# Minibinder designs against a Propionispira arboris relaxase domain protein

The target was the Relaxase/Mobilisation nuclease domain-containing protein from Propionispira arboris.

Target sequence: MIVSVFKVISNENNTPEILYDKIIYIMNHSATQLDYIYGVNVNPFMAYKEMIFAKKVFGKMQGNAFLHFVLSFDNEDKINFSTIMEVGKKIGYFLAYNNIVGSHQVLLAMHTGTDNVHFHFLMNTIDIKSGARIDLWKPELYAMKDRISEILQSYDLSTIRKYTLADFKTA

Starting binder: MESILKKFLKELLNMPFKDKEIKRELIKDFFELFFTKYSDEVEYEAEFYYQQYKPHLDKNKSKKSKISLKEISNLNFEEILEKI

Predicted structure:
Amino acid sequence: MIVSVFKVISNENNTPEILYDKIIYIMNHSATQLDYIYGVNVNPFMAYKEMIFAKKVFGKMQGNAFLHFVLSFDNEDKINFSTIMEVGKKIGYFLAYNNIVGSHQVLLAMHTGTDNVHFHFLMNTIDIKSGARIDLWKPELYAMKDRISEILQSYDLSTIRKYTLADFKTA
Amino acid sequence: MESILKKFLKELLNMPFKDKEIKRELIKDFFELFFTKYSDEVEYEAEFYYQQYKPHLDKNKSKKSKISLKEISNLNFEEILEKI
Repeated sequence: MIVSVFKVISNENNTPEILYDKIIYIMNHSATQLDYIYGVNVNPFMAYKEMIFAKKVFGKMQGNAFLHFVLSFDNEDKINFSTIMEVGKKIGYFLAYNNIVGSHQVLLAMHTGTDNVHFHFLMNTIDIKSGARIDLWKPELYAMKDRISEILQSYDLSTIRKYTLADFKTA
Repeated sequence: MESILKKFLKELLNMPFKDKEIKRELIKDFFELFFTKYSDEVEYEAEFYYQQYKPHLDKNKSKKSKISLKEISNLNFEEILEKI
């Protein structure tokens, strides 16, 4: 069976210090390269400072600092990395511009050092226009997976397996 | 001749903060992000963020202190921090 897997990564200690560590991890040269890194509403090489700056402008250093998503593609990687990177960018823009409030910063990197190509997405919880904090609730996660599956289908890629709440938790 | 950086900095300096140290940290971060090296890329990024934050900055002006663009143009980084 051919399916893509989309995960929300939980972390009980969802702090700016952990955000920094996550950025360092996903941009690590051994796992990715410059051409596979992209920022929506954020310079990737200043991503930590820019995300923290946004929180300080709105006075929202407290609470969950980031959302971390992973999209793993089918291990039948018949598609060149340029096309997969294009898909990753489209998903990054979708994550950044959710329905209601506008603009989030999203850092993304394609990791190619494993059997399955996958993306990491790190998203600031603060909307940089309104200062509103995103609260990822179960219906929103279902809608997110459906929309991401539509993007994958437009590239003839495997859609996301239907998830249960037991598969993923948000912090 | 007013750069976007000076307008952005002026508006950040005129925001109310409960804690002066939080405001000082914000201004230090601003300088690290936008003011350490001039380039067209830095100005483009500063314009982007300024436009995102501007409604919030306009709504949340401090009543106490108003630093002007003229004052900012005449002060170095350390002097600006002292005004906080």

All structures were computed, so every binding effect here is a prediction, not a measurement.

## 1. Glu25 to Arg, Leu33 to Gln

In binder helix 2, Glu25 grazed target Lys56, while Leu33 lay against target Met46, Lys49, Glu50 and Phe53. These replacements gave a far weaker predicted binder, so the starting design remained the current lead. No reliable pose emerged; polar glutamine may have suited leucine's greasy niche poorly.

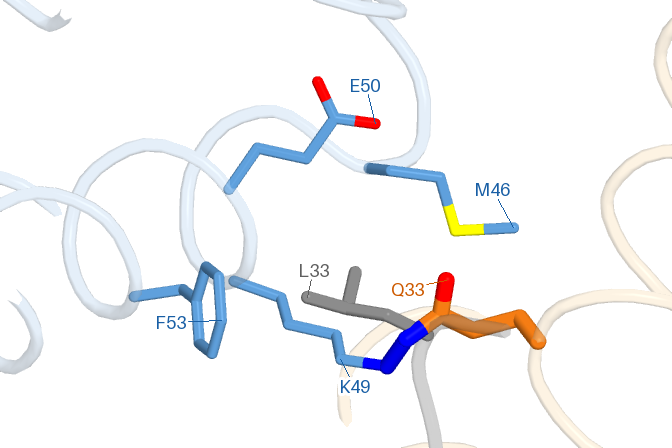
Leu33 to Gln near target Met46, Lys49, Glu50 and Phe53, with the old side chain gray, the new one orange and target residues blue. The close-ups each come from a single predicted structure, whose polar contacts are dashed; the discussion ignores those that don't recur across predictions.

## 2. Phe30 to Val, Glu41 to Asp

Binder Phe30 (helix 2) rested against target Phe53; binder Glu41 (helix 3) had no lasting contact. Predicted recognition was much poorer than in the current lead. The placement was uncertain, perhaps because valine could not fill the ring's space.

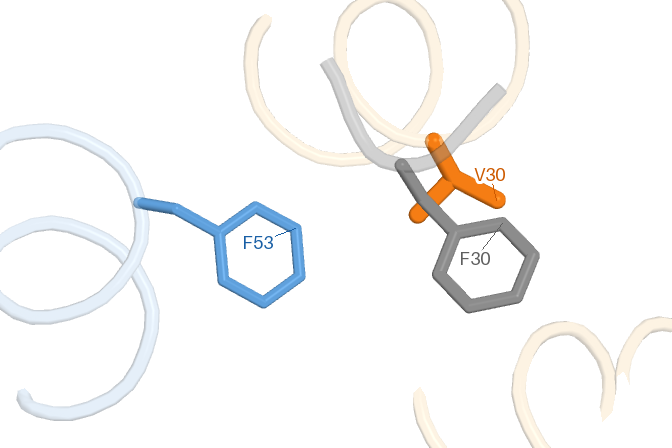
Phe30 to Val beside target Phe53.

## 3. Leu12 to Trp, Leu33 to Glu, Tyr49 to Asn

Binder Leu12 (helix 1) and Leu33 both touched target Phe53. Binder Tyr49 (helix 3) hydrogen-bonded to target Glu50, Gln105 and the Asn41 backbone. The variant was predicted to bind far worse, without a dependable pose. Tryptophan's bulk, a new charge near target Glu50 or asparagine's short reach could each have been responsible.

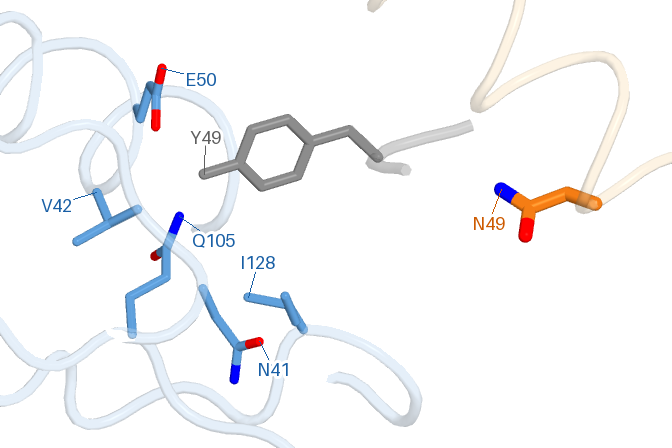
Tyr49 to Asn, overlaid on the earlier pose, with target Asn41, Glu50 and Gln105.

## 4. Phe30 to His, Glu41 to Arg

Binder Phe30 contacted target Phe53, whereas binder Glu41 made no steady contact. The computed effect on binding was strongly unfavorable, and the binding mode was unresolved. Histidine kept a ring but added polarity, suggesting, alongside design 2, that position 30 needed a large nonpolar group. Both designs also altered Glu41, however.

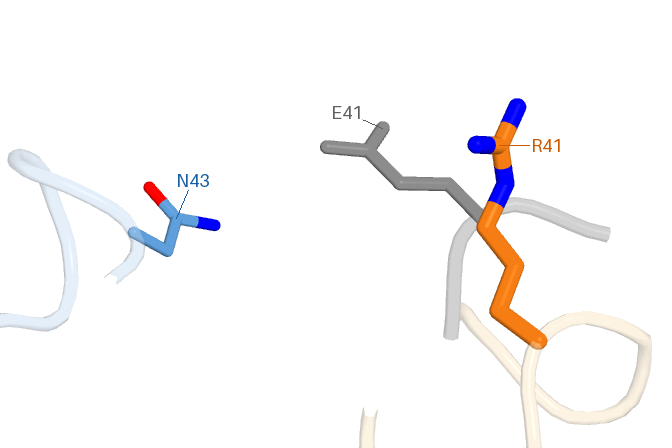
Glu41 to Arg, overlaid on the earlier pose, near target Asn43.

## 5. Leu26 to Phe, Glu41 to Gln, Tyr53 to Val

Binder Leu26 (helix 2) met target Phe53 and Lys56, and binder Glu41 had no regular partner. Binder Tyr53 (helix 3) nestled among target Phe53, Ala54, Val57, Phe58 and Ile128. The replacements were predicted to reduce affinity sharply. No trustworthy complex resulted; valine may have underfilled that hydrophobic patch, or the new phenylalanine crowded its neighbors.

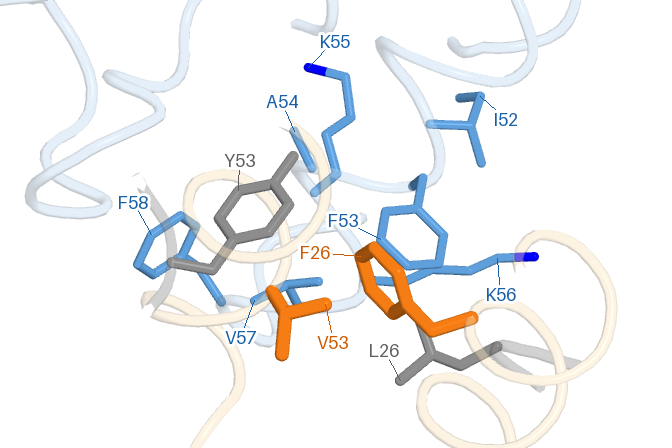
Tyr53 to Val and Leu26 to Phe, overlaid on the earlier pose, with target Phe53, Lys56, Val57 and Phe58.

## 6. Leu12 to Asn, Glu32 to Asp

Binder Leu12 leaned on target Phe53, and binder Glu32 (helix 2) formed a salt bridge with target Lys49. In the model, the pair seemed to strongly disfavor complex formation, leaving no settled pose. Aspartate kept the charge, so losing leucine's nonpolar surface was the likelier cause.

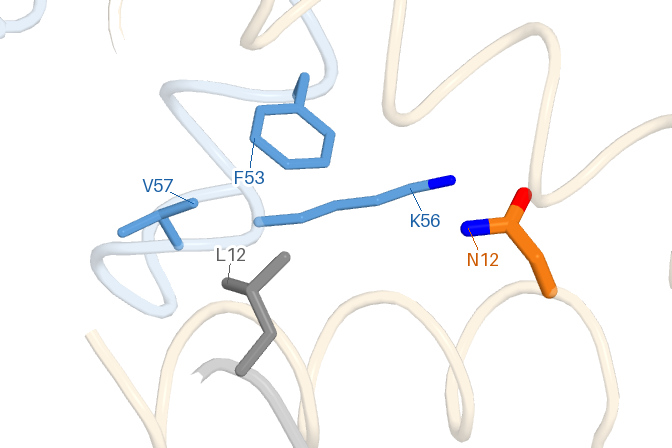
Leu12 to Asn, overlaid on the earlier pose, near target Phe53, Lys56 and Val57.

## 7. Glu32 to Arg, Tyr49 to His

Binder Glu32 paired with target Lys49, while binder Tyr49 bonded to target Asn41, Glu50 and Gln105. The binder ended up much weaker in prediction. Arg32 only brushed target Met46, and His49 retained just Glu50. Binder Gln52 gained a hydrogen bond to target Ser103, but binder Asp29 lost its bridge to Lys49. The diminished hydrogen-bond network and the reversed charge may both have contributed.

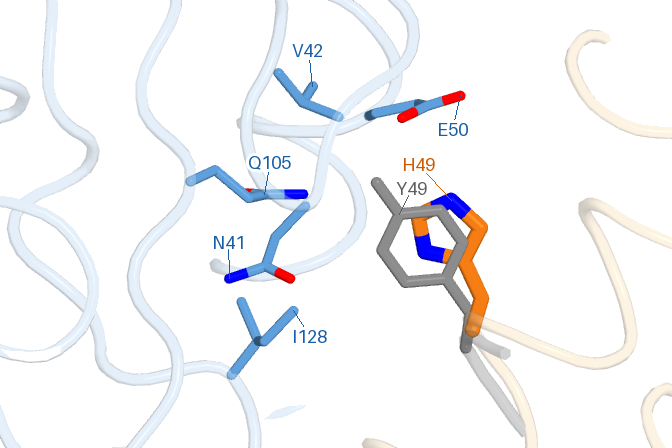
Tyr49 to His among target Asn41, Glu50 and Gln105.

## 8. Glu25 to Phe, Phe48 to Met

Binder Glu25 skimmed target Lys56, and binder Phe48 (helix 3) covered target Asn41 and Ile128. Modeled recognition fell well below the current lead's, with no convincing placement. Flexible methionine may have been a poor substitute for the flat ring, or position 25 may have lacked room for bulk.

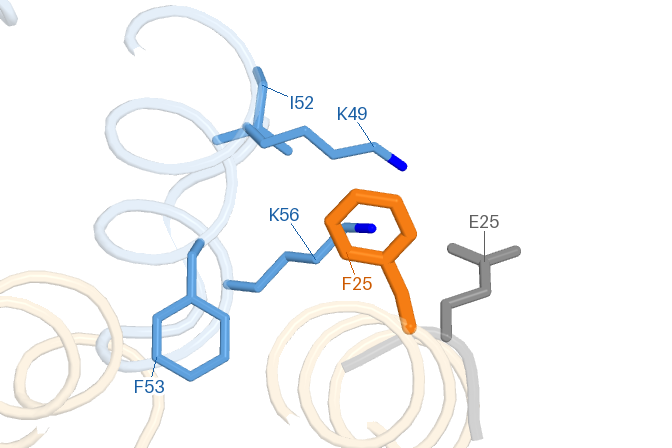
Glu25 to Phe, overlaid on the earlier pose, near target Lys49, Phe53 and Lys56.

## 9. Glu45 to Lys, Gln52 to Ala

In binder helix 3, Glu45 hydrogen-bonded to target Asn43 close to the like-charged target Glu50, and Gln52 lay along target Ile128 and Lys129. The variant was expected to bind far worse and could not be placed reliably. Although lysine removed the like-charge pairing, it may have fitted badly, or alanine sacrificed useful packing.

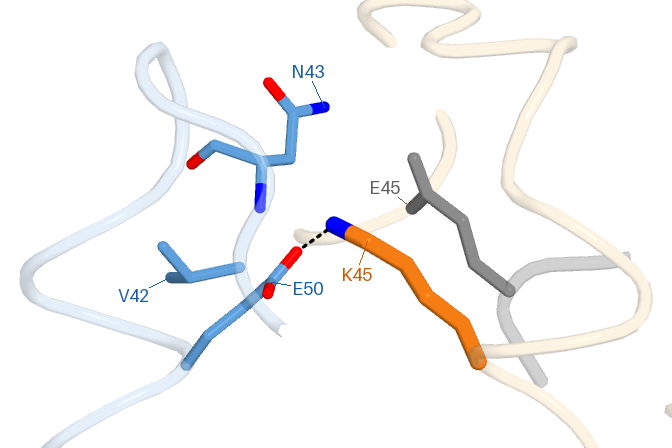
Glu45 to Lys near target Val42, Asn43 and Glu50.

## 10. Tyr38 to Asp, Tyr53 to Phe

Binder Tyr38, in a loop, had no persistent contact; binder Tyr53 occupied the patch formed by target Phe53, Ala54, Val57, Phe58 and Ile128. The predicted effect on binding was favorable, and this became the current lead. Binder Phe53 kept those neighbors, Asp38 remained off the interface, and binder Phe34 (helix 2) newly reached target Phe53. Shedding a hydroxyl plausibly suited the nonpolar patch, though neither replacement was tested alone.

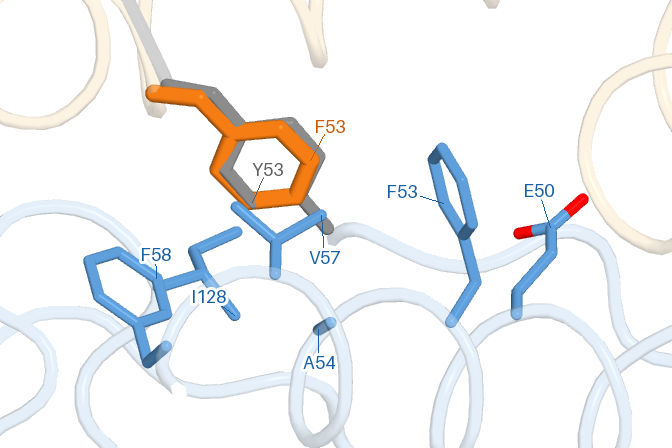
Binder Tyr53 to Phe among target Phe53, Ala54, Val57, Phe58 and Ile128.

## 11. Glu25 to Ser, Glu45 to Gly

Binder Glu25 lightly touched target Lys56, and binder Glu45 bonded to target Asn43. The replacements were predicted to roughly preserve affinity and were not kept. Ser25 hydrogen-bonded to Lys56, while Gly45 lost steady contact. Binder Leu26, Asp29 and Gln52 added packing with target Val57, Lys56 and Lys129, respectively. These gains, or relief from repulsion by target Glu50, may have offset the missing bond.

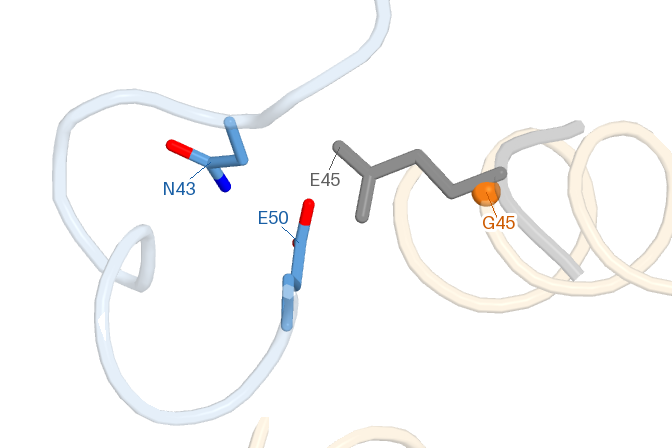
Glu45 to Gly near target Asn43 and Glu50.

## 12. Glu32 to Arg, Leu33 to Lys, Phe53 to Gln

Binder Glu32 bridged to target Lys49, while binder Leu33 and Phe53 both pressed against target Phe53. Complex formation appeared heavily disfavored in the model, which found no credible pose. Positive charges near target Lys49 and a polar amide in the hydrophobic patch were both plausible causes.

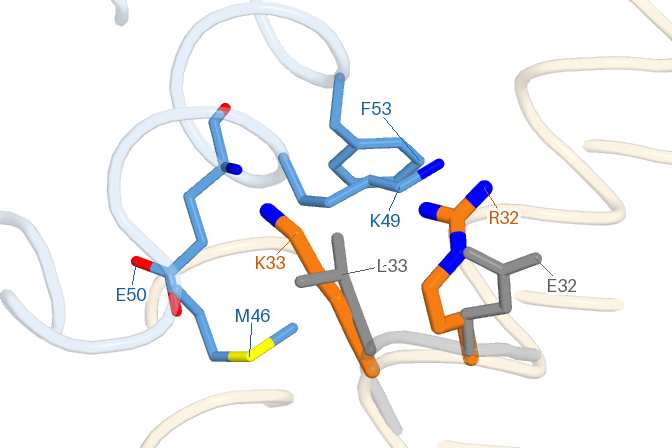
Leu33 to Lys and Glu32 to Arg, overlaid on the earlier pose, with target Met46, Lys49, Glu50 and Phe53.

## 13. Phe8 to Tyr, Phe53 to Tyr, His56 to Phe

Binder Phe8 (helix 1) and Phe53 touched target Phe53. Binder His56 (helix 3) sat against target Val57 and Phe58, hydrogen-bonding to the Val57 backbone. The result was a far weaker predicted binder with no clear pose. Tyr53 had been tolerated originally, so suspicion fell more on the hydroxyl at position 8 or on Phe56, whose ring could not make histidine's bond.

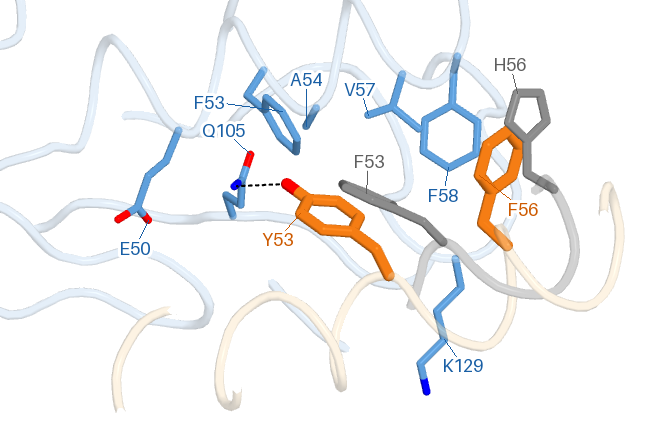
Binder Phe53 to Tyr and His56 to Phe near target Phe53, Val57 and Phe58.

## 14. Met1 to Ser, Lys7 to Ile, Phe77 to Leu

Binder Met1 (N-terminus), Lys7 (helix 1) and Phe77 (helix 4) all lacked steady target contacts. Predicted recognition improved over design 10, making this the current lead. The new residues also stayed off the interface, although binder Glu32 and Gln52 gained packing with target Lys49 and Lys129, respectively. The contacts offered no clear explanation; an effect through the binder's fold was possible.

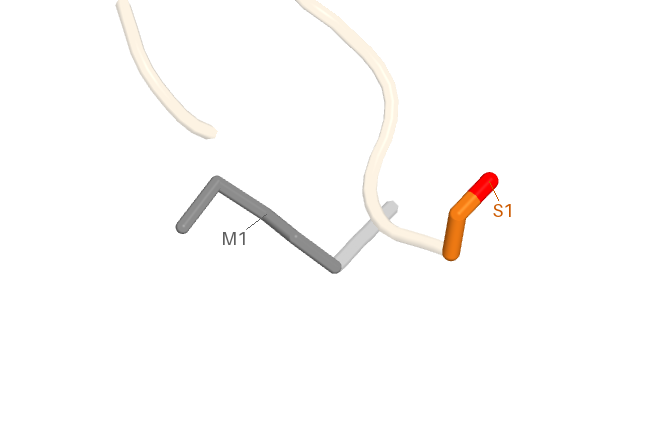
Met1 to Ser, with no target residue near enough to draw.

## 15. Asp29 to Ser, Gln52 to Asn

Binder Asp29 (helix 2) formed salt bridges with target Lys49 and Lys56, and binder Gln52 adjoined target Ile128 and Lys129. The variant was predicted to bind about as well and was not adopted. Ser29 hydrogen-bonded to Lys56, Asn52 kept the same partners, and binder Glu32 lost its packing and bridge with Lys49. These salt bridges apparently contributed little, perhaps because water competed for the charges.

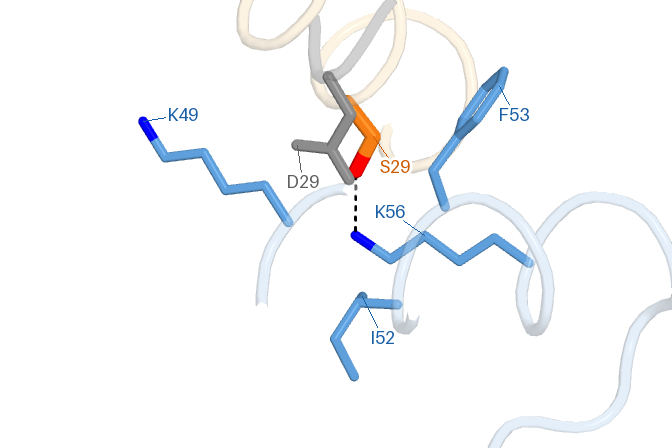
Asp29 to Ser near target Lys49, Phe53 and Lys56.

## 16. Glu11 to Asp, Asp29 to Ser, Glu45 to Ser

Binder Glu11 (helix 1) had no stable contact, Asp29 paired with target Lys49 and Lys56, and Glu45 bonded to target Asn43. The computed effect on binding was essentially neutral, leaving the current lead unchanged. Asp11 stayed clear of the target, Ser29 merely grazed target Lys49, Phe53 and Lys56, and Ser45 skimmed target Glu50. Binder Glu32 again lost its salt bridge, reinforcing the inference that these polar links were dispensable.

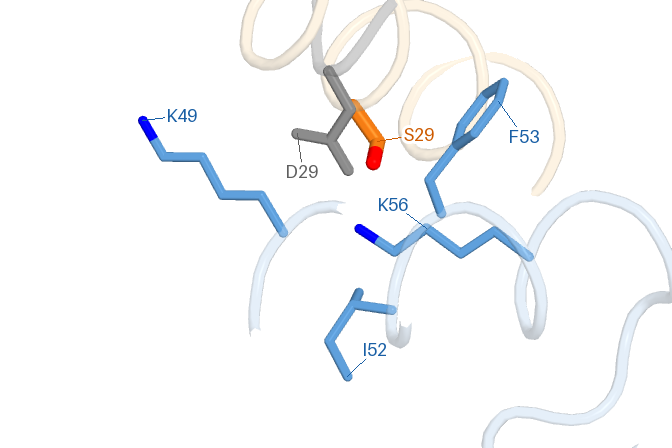
Asp29 to Ser with target Lys49, Ile52, Phe53 and Lys56.

## What the predictions favored

Design 14 was best overall, with a confidently modeled interface and better predicted binding than the start. It carried Met1 to Ser, Lys7 to Ile, Tyr38 to Asp, Tyr53 to Phe and Phe77 to Leu.

Final binder: SESILKIFLKELLNMPFKDKEIKRELIKDFFELFFTKDSDEVEYEAEFYYQQFKPHLDKNKSKKSKISLKEISNLNLEEILEKI

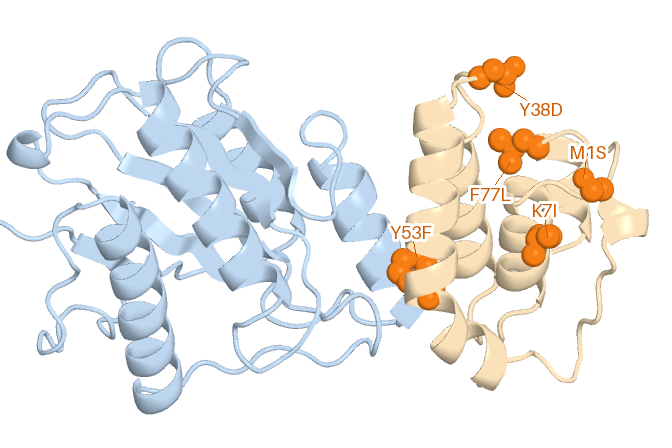
The final complex, with the target pale blue, the binder pale orange and side chains differing from the start as orange spheres.

Because replacements always came in groups, preferences at single positions were inferred. The predictions favored surrounding target Phe53 with nonpolar side chains: binder Phe8, Leu12, Leu26, Phe30, Leu33 and Phe34. Along binder helix 3, they favored Phe53 in the adjoining hydrophobic patch, Phe48 against target Ile128, Tyr49 bonding to target Asn41, Glu50 and Gln105, and His56 bonding to the target Val57 backbone.

The polar contacts were more forgiving at binder positions 25, 29 and 45, which accepted serine, and at 52, which accepted asparagine. The predictions argued against making the nonpolar cluster more polar, markedly resizing its side chains, shortening Tyr49, or placing positive charge at binder positions 32 and 33 beside target Lys49.